The binder covers a surface built mainly from helices, where exposed hydrophobic side chains lie beside polar and charged ones, with strands and loops along the edge. This surface belongs to an orphan protein from Gammaproteobacteria, and the sequence used may be just one domain of it. The binder is a three-helix miniprotein of 64 residues.

Target: MKKRSSSIITVTGLRAVRRAAFRLGGVLLGLLALSAAEAHQQKNAVTRILFNENTGNIEVMHRFFIHDAEHAAGLIFGERQMLAESQESRELFSSYVINRFSIEASFHEGNPEVLSLSYVGEEVDGQFLWVYQEIPAQEGITAFTIENLALRDVWSDQSNLVNIERGGRIYSLTFDGSAEVLTVELGA

Starting binder: MNRYSFDLDFLIFLLKAQGVDPDLIEELRKITEELIEEGMTNQEYKEVKRLFWSIFEEALEKKQ

The predicted pose of the binder on its target:
């Protein structure tokens, strides 16, 4: 909790005002440096779910800011994980992601079914870490019920956007606040 | 059954990484393996998965 005391600056001349401004500038630069360190945490992620007619797969592509992912991985696994430098660490983080993400498909006929997504891999691309999954497309899907808690068990203000693309339509779900499991109808 | 992306070994690994009591972890593993052998419904898989994640989240919160 930050306590702030404000003082009325008594100005006796231009030199006193300039010195006060210089000291305040120094404090502000210090605060900006601390804020810049925290500003590397964006606390949002995007997942693209694509019904890819060319491959015949439902493809799942998770994107994280790598700096956020590294910070979270240290907390999640109890030791520092160098995601940019270590494929083993990226695979470990990917295992966490895929275990915190699920798709339950509803069908025109039959019972809903959790999709058995296959891990495809991971990739560093600039400031982002990508995690890839896929499953052969199934006929008759009418809805998705999605759970996406990746990084939200570390940070309650993490926001996860899921975009689902099928047949030129885009459906969006946002996981923030109390939203842990959301359902979307996938129209014809 | 892989219906809910239920990965017992990974969940156990995470609890260990969080320093959860080894005796509790072993008991959870044994009971869960027995339930899997007996056959679990989809709802039971959801409940067991939620239990593991609840323990993980509680342990993580105590460290922060």
């Amino acid at each position: 909790m930050k306590k702030r005391s404000s003082s009325i600056i008594t100005v006796t001349g231009l030199r006193a005002v300039r010195r006060a401004a210089f000291r305040l500038g120094g404090v502000l630069l210090g605060l900006l440096a601390l804020s810049a360190a925290e500003a590397h945490q964006q606390k949002n992620a995007v997942t693209r779910i694509l019904f890819n007619e060319n491959t015949g797969n439902i493809e799942v592509m998770h994107r994280f800011f790598i700096h956020d992912a590294e910070h979270a991985a240290g907390l999640i696994f109890g030791e520092r994980q160098m995601l940019a430098e270590s494929q083993e660490s990226r695979e470990l983080f990917s295992s966490y992601v895929i275990n915190r993400f699920s798709i339950e498909a509803s069908f025109h006929e039959g019972n809903p079914e959790v999709l058995s997504l296959s891990y495809v891999g991971e990739e560093v691309d600039g400031q982002f870490l990508w995690v890839y999954q896929e499953i052969p497309a199934q006929e008759g899907i009418t809805a998705f019920t999605i759970e996406n808690l990746a990084l939200r068990d570390v940070w309650s203000d993490q926001s996860n956007l899921v975009n689902i693309e099928r047949g030129g339509r885009i459906y969006s779900l946002t996981f923030d606040g109390s939203a842990e499991v959301l359902t979307v109808e996938l129209g014809a | 059954m892989n219906r809910y992306s239920f990965d017992l070994d990974f969940l156990i690994f995470l609890l260990k990484a969080q320093g959860v009591d080894p005796d509790l972890i072993e008991e959870l593993r044994k009971i869960t393996e027995e339930l899997i052998e007996e056959g679990m419904t989809n709802q039971e898989y959801k409940e067991v998965k939620r239990l593991f994640w609840s323990i993980f989240e509680e342990a993580l919160e105590k460290k922060q």

Every structure and outcome here comes from a computational prediction, and none is measured in an assay. Substitutions are always in the binder, and each variant is made from, and compared with, the best design so far.

## Variant 1: S5Y+E57I

Binder S5, in the opening loop, grazes the target around N99. E57, on helix 3, forms a salt bridge with target R100 but also lies against the like-charged D153. Introducing S5Y+E57I leaves predicted affinity about unchanged, and neither substitution is kept.

Y5 finds no lasting partner, and I57 only brushes R100 and D153. Losing an attraction and a repulsion together may roughly cancel out.

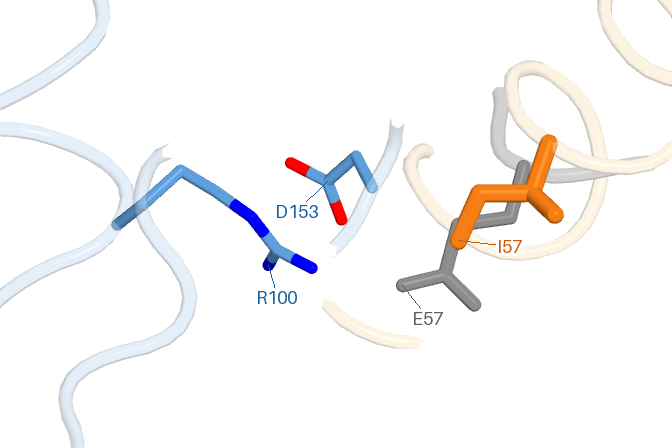
E57I beside target R100 and D153, with the old side chain gray, the new one orange and target residues blue. Dashes in these pictures mark polar contacts in a single prediction; only those that persist from model to model count as bonds in the text.

## Variant 2: I31E+E57K+L60I

Binder I31, on helix 2, has no regular contact with the target. E57 sits between target R100 and D153, and L60 rests against target L75, D153 and V154. Predicted binding under I31E+E57K+L60I is improved, and this becomes the best design so far.

The binder settles a little differently. K57 lies against D153, I60 touches the old leucine's partners only lightly, and E31 stays clear. A positive charge plausibly suits the acidic D153 better than glutamate does, though the three effects cannot be separated.

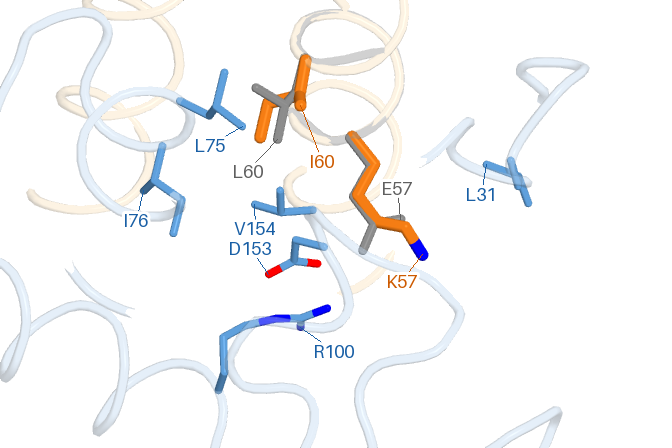
L60I and E57K near target L75, I76, R100, D153 and V154, with the old binder laid onto the new pose.

## Variant 3: L11N+W53Q

Binder L11, on helix 1, has no stable partner, while W53, on helix 3, spreads across target Y96, N99 and R100. Predicted affinity after L11N+W53Q is higher, so both substitutions are carried forward.

The binder adopts a different pose, with Q53 against R100 and N11 grazing N99 and R100. Smaller, polar side chains may suit this polar patch and let the helices reseat. In this pose, binder I60 sits firmly against target L75 and V154.

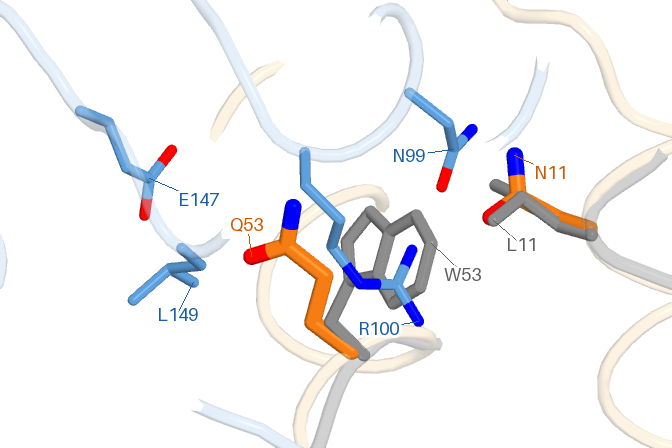
W53Q and L11N near target N99, R100, E147 and L149, with the old binder laid onto the new pose.

## Variant 4: L14E+T41Q+Q64F

Binder L14, on helix 1, leans on target F77. T41 and the terminal Q64 lightly touch target R4 and L75, respectively. The predicted effect of L14E+T41Q+Q64F is much weaker binding, and the variant is dropped.

No reliable pose emerges, so there are no new contacts to read. The cost of placing a charge against the F77 ring makes L14E a reasonable suspect.

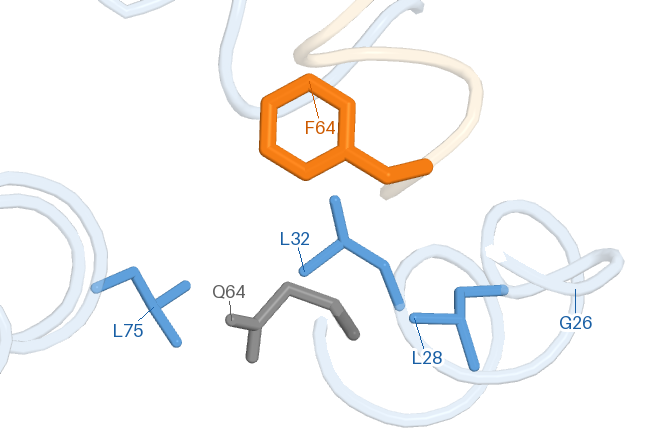
Q64F near target L28, L32 and L75, with the variant laid onto the earlier design's pose.

## Variant 5: Y4K+E47P+Q64E

Binder Y4 skims target V114, Q64 skims target L75, and E47 has no consistent contact. Introducing Y4K+E47P+Q64E greatly decreases predicted affinity, so none is kept.

None of the new residues engages the target, and binder I60 comes away from L75. Proline lacks the backbone NH that helical hydrogen bonding needs, so P47 may distort helix 3, although the other substitutions could contribute.

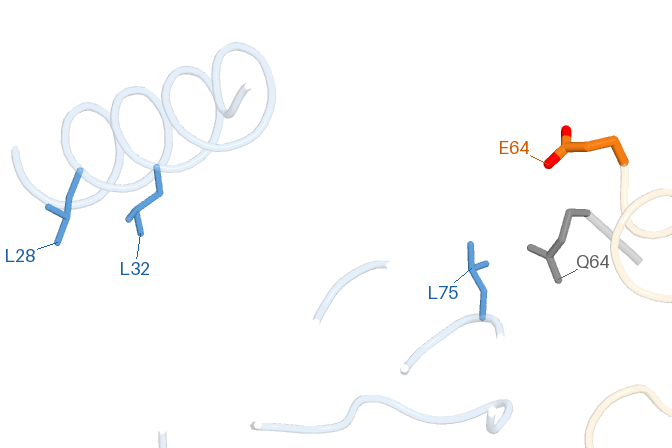
Q64E with target L28, L32 and L75.

## Variant 6: Y4L+I60K

Binder Y4 makes its glancing contact with target V114, and I60 nestles against target L75 and V154. Predicted binding under Y4L+I60K is severely impaired, and the pair is discarded.

K60 keeps V154 but loses L75, and L4 has no steady partner. A charged tip probably fits poorly between these hydrophobic residues. This variant and the previous one both replace Y4 and fare badly, however, so the tyrosine may matter too.

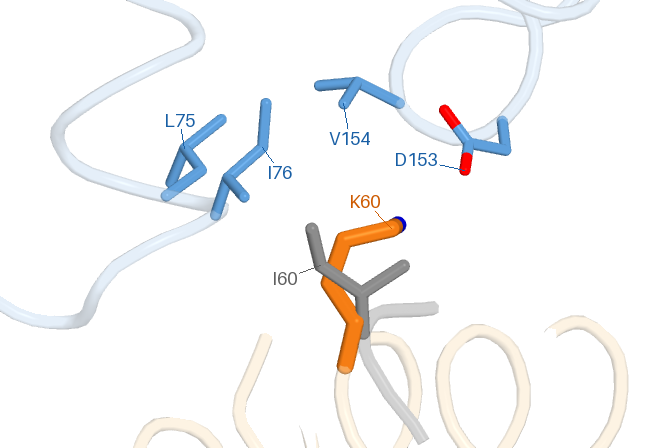
I60K with target L75, I76, D153 and V154.

## Variant 7: F10A+A17S+E58D

On binder helix 1, F10 covers target S95, Y96 and N99, and A17 meets target F77. E58 makes no sustained contact. Predicted affinity after F10A+A17S+E58D is sharply reduced, and the design is set aside.

A10 reaches only N99, while S17 brings a hydroxyl to the F77 ring. The binder moves, gaining backbone hydrogen bonds through its R3 but losing target contacts at positions 53, 57 and 60. Lost hydrophobic bulk at position 10 is a plausible cause, though it is not isolated.

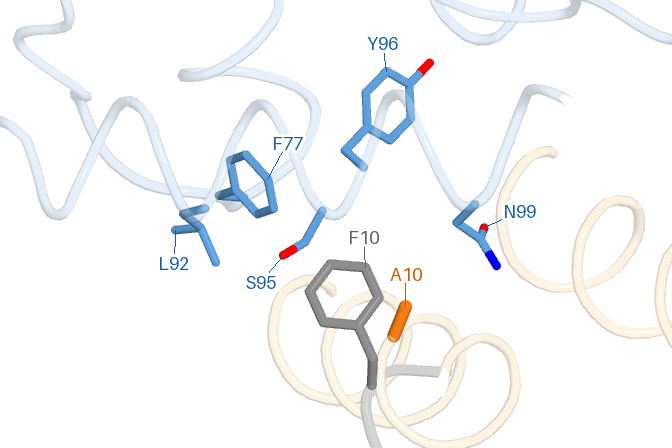
F10A with target F77, L92, S95, Y96 and N99.

## Variant 8: L28A+V48I

Binder L28, on helix 2, just reaches the target's L14, and binder V48 stays off the interface. The predicted effect of L28A+V48I is weaker binding, so neither is retained.

Neither new residue holds on to the target, and binder N11 and K49 actually gain hydrogen bonds. The contacts do not explain the decline, which might reflect altered packing within the binder.

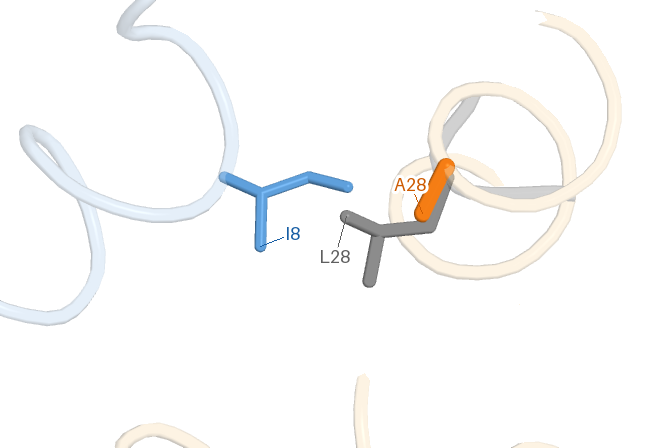
L28A near target I8, with the old binder laid onto the new pose.

## Variant 9: E47A+S54K

Binder E47 and S54 lie on helix 3 without regular target partners. Introducing E47A+S54K leaves predicted affinity essentially where it was, and the best design so far stands.

A47 and K54 are likewise unengaged. A salt bridge appears between binder R3 and target E113, with no evident benefit. Alanine's tolerance at position 47 suggests that the glutamate itself is dispensable.

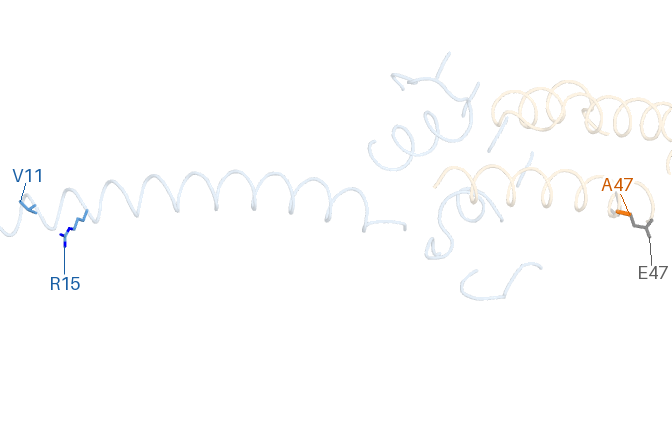
E47A with target V11 and R15.

## Variant 10: F10M+L24K

Binder F10 lies across target S95, Y96 and N99, and L24, on helix 2, contacts target V17. Predicted binding under F10M+L24K is roughly preserved, and the pair is not adopted.

M10 keeps the phenylalanine's partners, while K24 lets go of V17. Binder F6 and D7 gain contacts as Q53 and K57 lose theirs. Set beside the alanine variant, this suggests that position 10 needs hydrophobic bulk more than a ring.

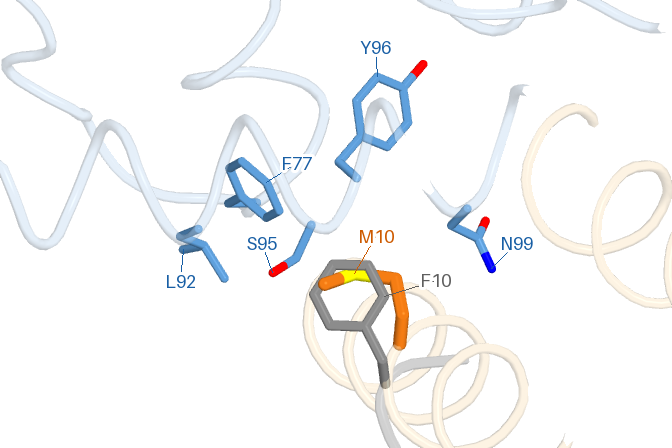
F10M with target F77, L92, S95, Y96 and N99.

## Variant 11: F13L+Q18M

Binder F13 presses against target F77 and L92, and Q18 hydrogen-bonds to the backbone of target L75 and I76. Predicted affinity after F13L+Q18M falls steeply, and both are rejected.

L13 loses F77 and scarcely reaches L92. M18 touches I76 but cannot reproduce the amide's hydrogen bonds, and binder I60 also leaves L75. Either substitution could be responsible, and new polar contacts from binder K57 and K63 evidently do not compensate.

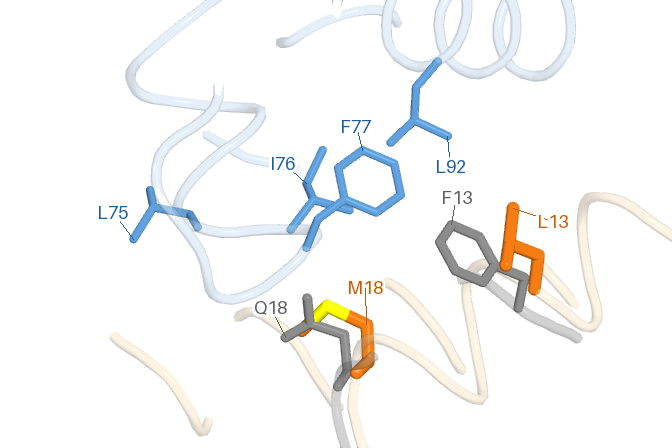
Q18M and F13L with target L75, I76, F77 and L92.

## Variant 12: L24F+E58K

Binder L24 rests on target V17, while E58 has no fixed partner. The expected effect of L24F+E58K is binding that is neither clearly stronger nor weaker, so nothing is carried forward.

Neither F24 nor K58 maintains a target contact. Once again, the contact with V17 appears expendable.

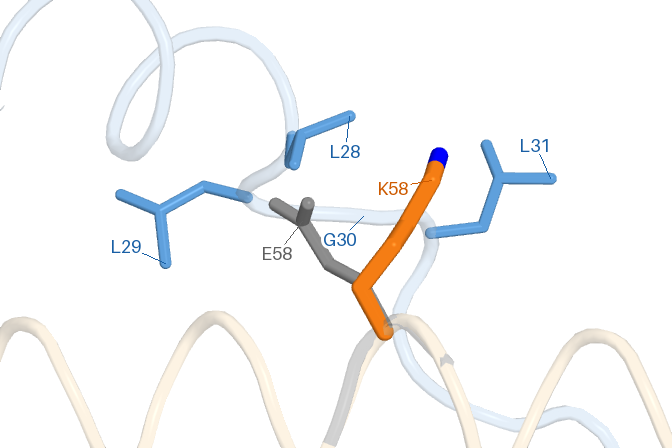
E58K near target L28, L29, G30 and L31, with the old binder laid onto the new pose.

## Variant 13: L14M+I60R

Binder L14 sits against target F77, and I60 against target L75 and V154. Introducing L14M+I60R lowers predicted affinity substantially, and the variant is not kept.

M14 retains F77 and adds I76, whereas R60 keeps L75 but loses V154. As with lysine, a long, charged residue at position 60 holds only part of the hydrophobic site. That is the likelier problem, but the methionine is not cleared.

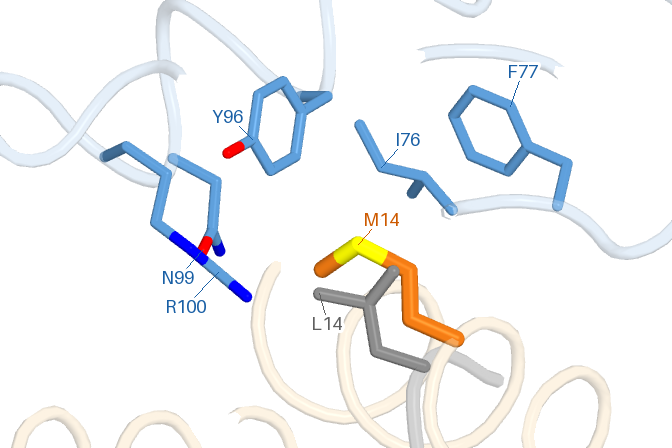
L14M with target I76, F77, Y96, N99 and R100.

## Variant 14: L14T+E31S+K62F

Binder L14 contacts target F77, E31 grazes the target's own L14, and K62 has no persistent partner. Predicted binding under L14T+E31S+K62F is impaired, and these substitutions are dropped.

T14 only brushes target I76, F77 and R100, and binder F13 slips off target L92. S31 and F62 make faint contacts at most. Threonine is probably too short and polar to stand in for leucine against F77.

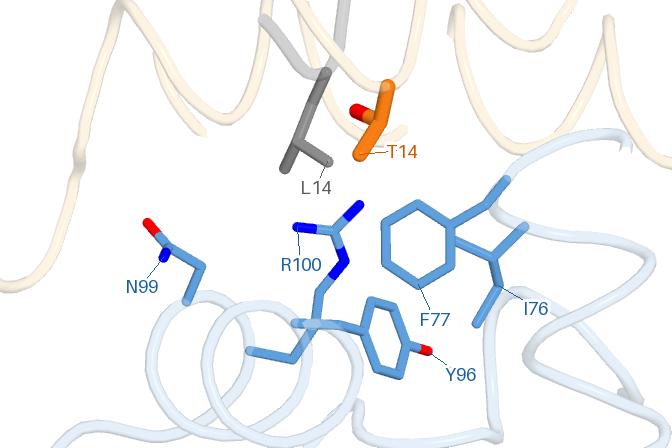
L14T with target I76, F77, Y96, N99 and R100.

## Variant 15: L24M+K46L+Q53R

Binder L24 touches target V17, K46 forms a salt bridge with target E104, and Q53 lies along target R100. Predicted affinity after L24M+K46L+Q53R is about the same, so the best design so far stays.

M24 loses V17, and L46 gives up the salt bridge for a slight touch on target V114. R53 keeps R100 and reaches target L149. The salt bridge seems dispensable, unless that added contact offsets its loss.

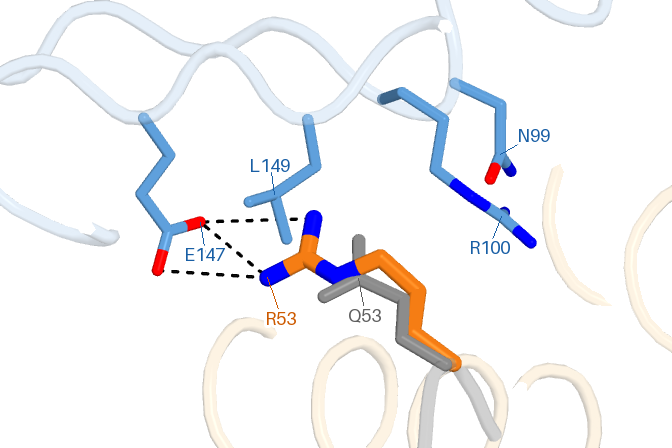
Q53R with target N99, R100, E147 and L149.

## What this target wants from a binder

The best design overall is variant 3, carrying L11N+I31E+W53Q+E57K+L60I. It has a confidently modelled interface and is predicted to bind far better than the starting design.

Final binder: MNRYSFDLDFNIFLLKAQGVDPDLIEELRKETEELIEEGMTNQEYKEVKRLFQSIFKEAIEKKQ

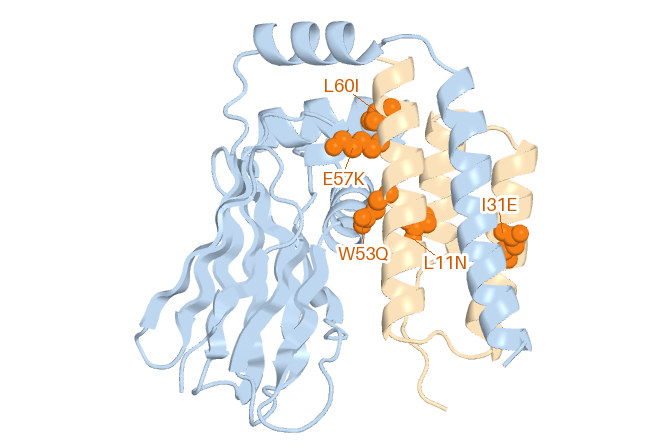
The whole final complex, with the target pale blue, the binder pale orange and side chains that differ from the start as orange spheres.

The predictions favor a hydrophobic face on binder helix 1, with the caution that every variant changes several residues at once. That face has phenylalanine or methionine at position 10 over target S95, Y96 and N99, and F13, L14 and A17 gathered around target F77. Beside it, binder Q18 supplies an amide for the backbone of target L75 and I76.

On helix 3, the predictions favor a branched hydrophobic residue at position 60 against target L75 and V154, lysine at 57 beside target D153, and glutamine or arginine at 53 along target R100. Binder F56, against target I76 and D153, is never varied. Neither are binder E44 and K49, which form salt bridges with target R4 and E147. Binder positions 24, 46, 54 and 58 appear more forgiving.

The changes to avoid are those that accompany predicted losses: charge at binder positions 14 or 60, smaller side chains at 10, 13 or 14, loss of the amide at 18, and proline in helix 3. Binder Y4, L28 and Q64 also deserve care, since every variant replacing them is predicted to bind less well.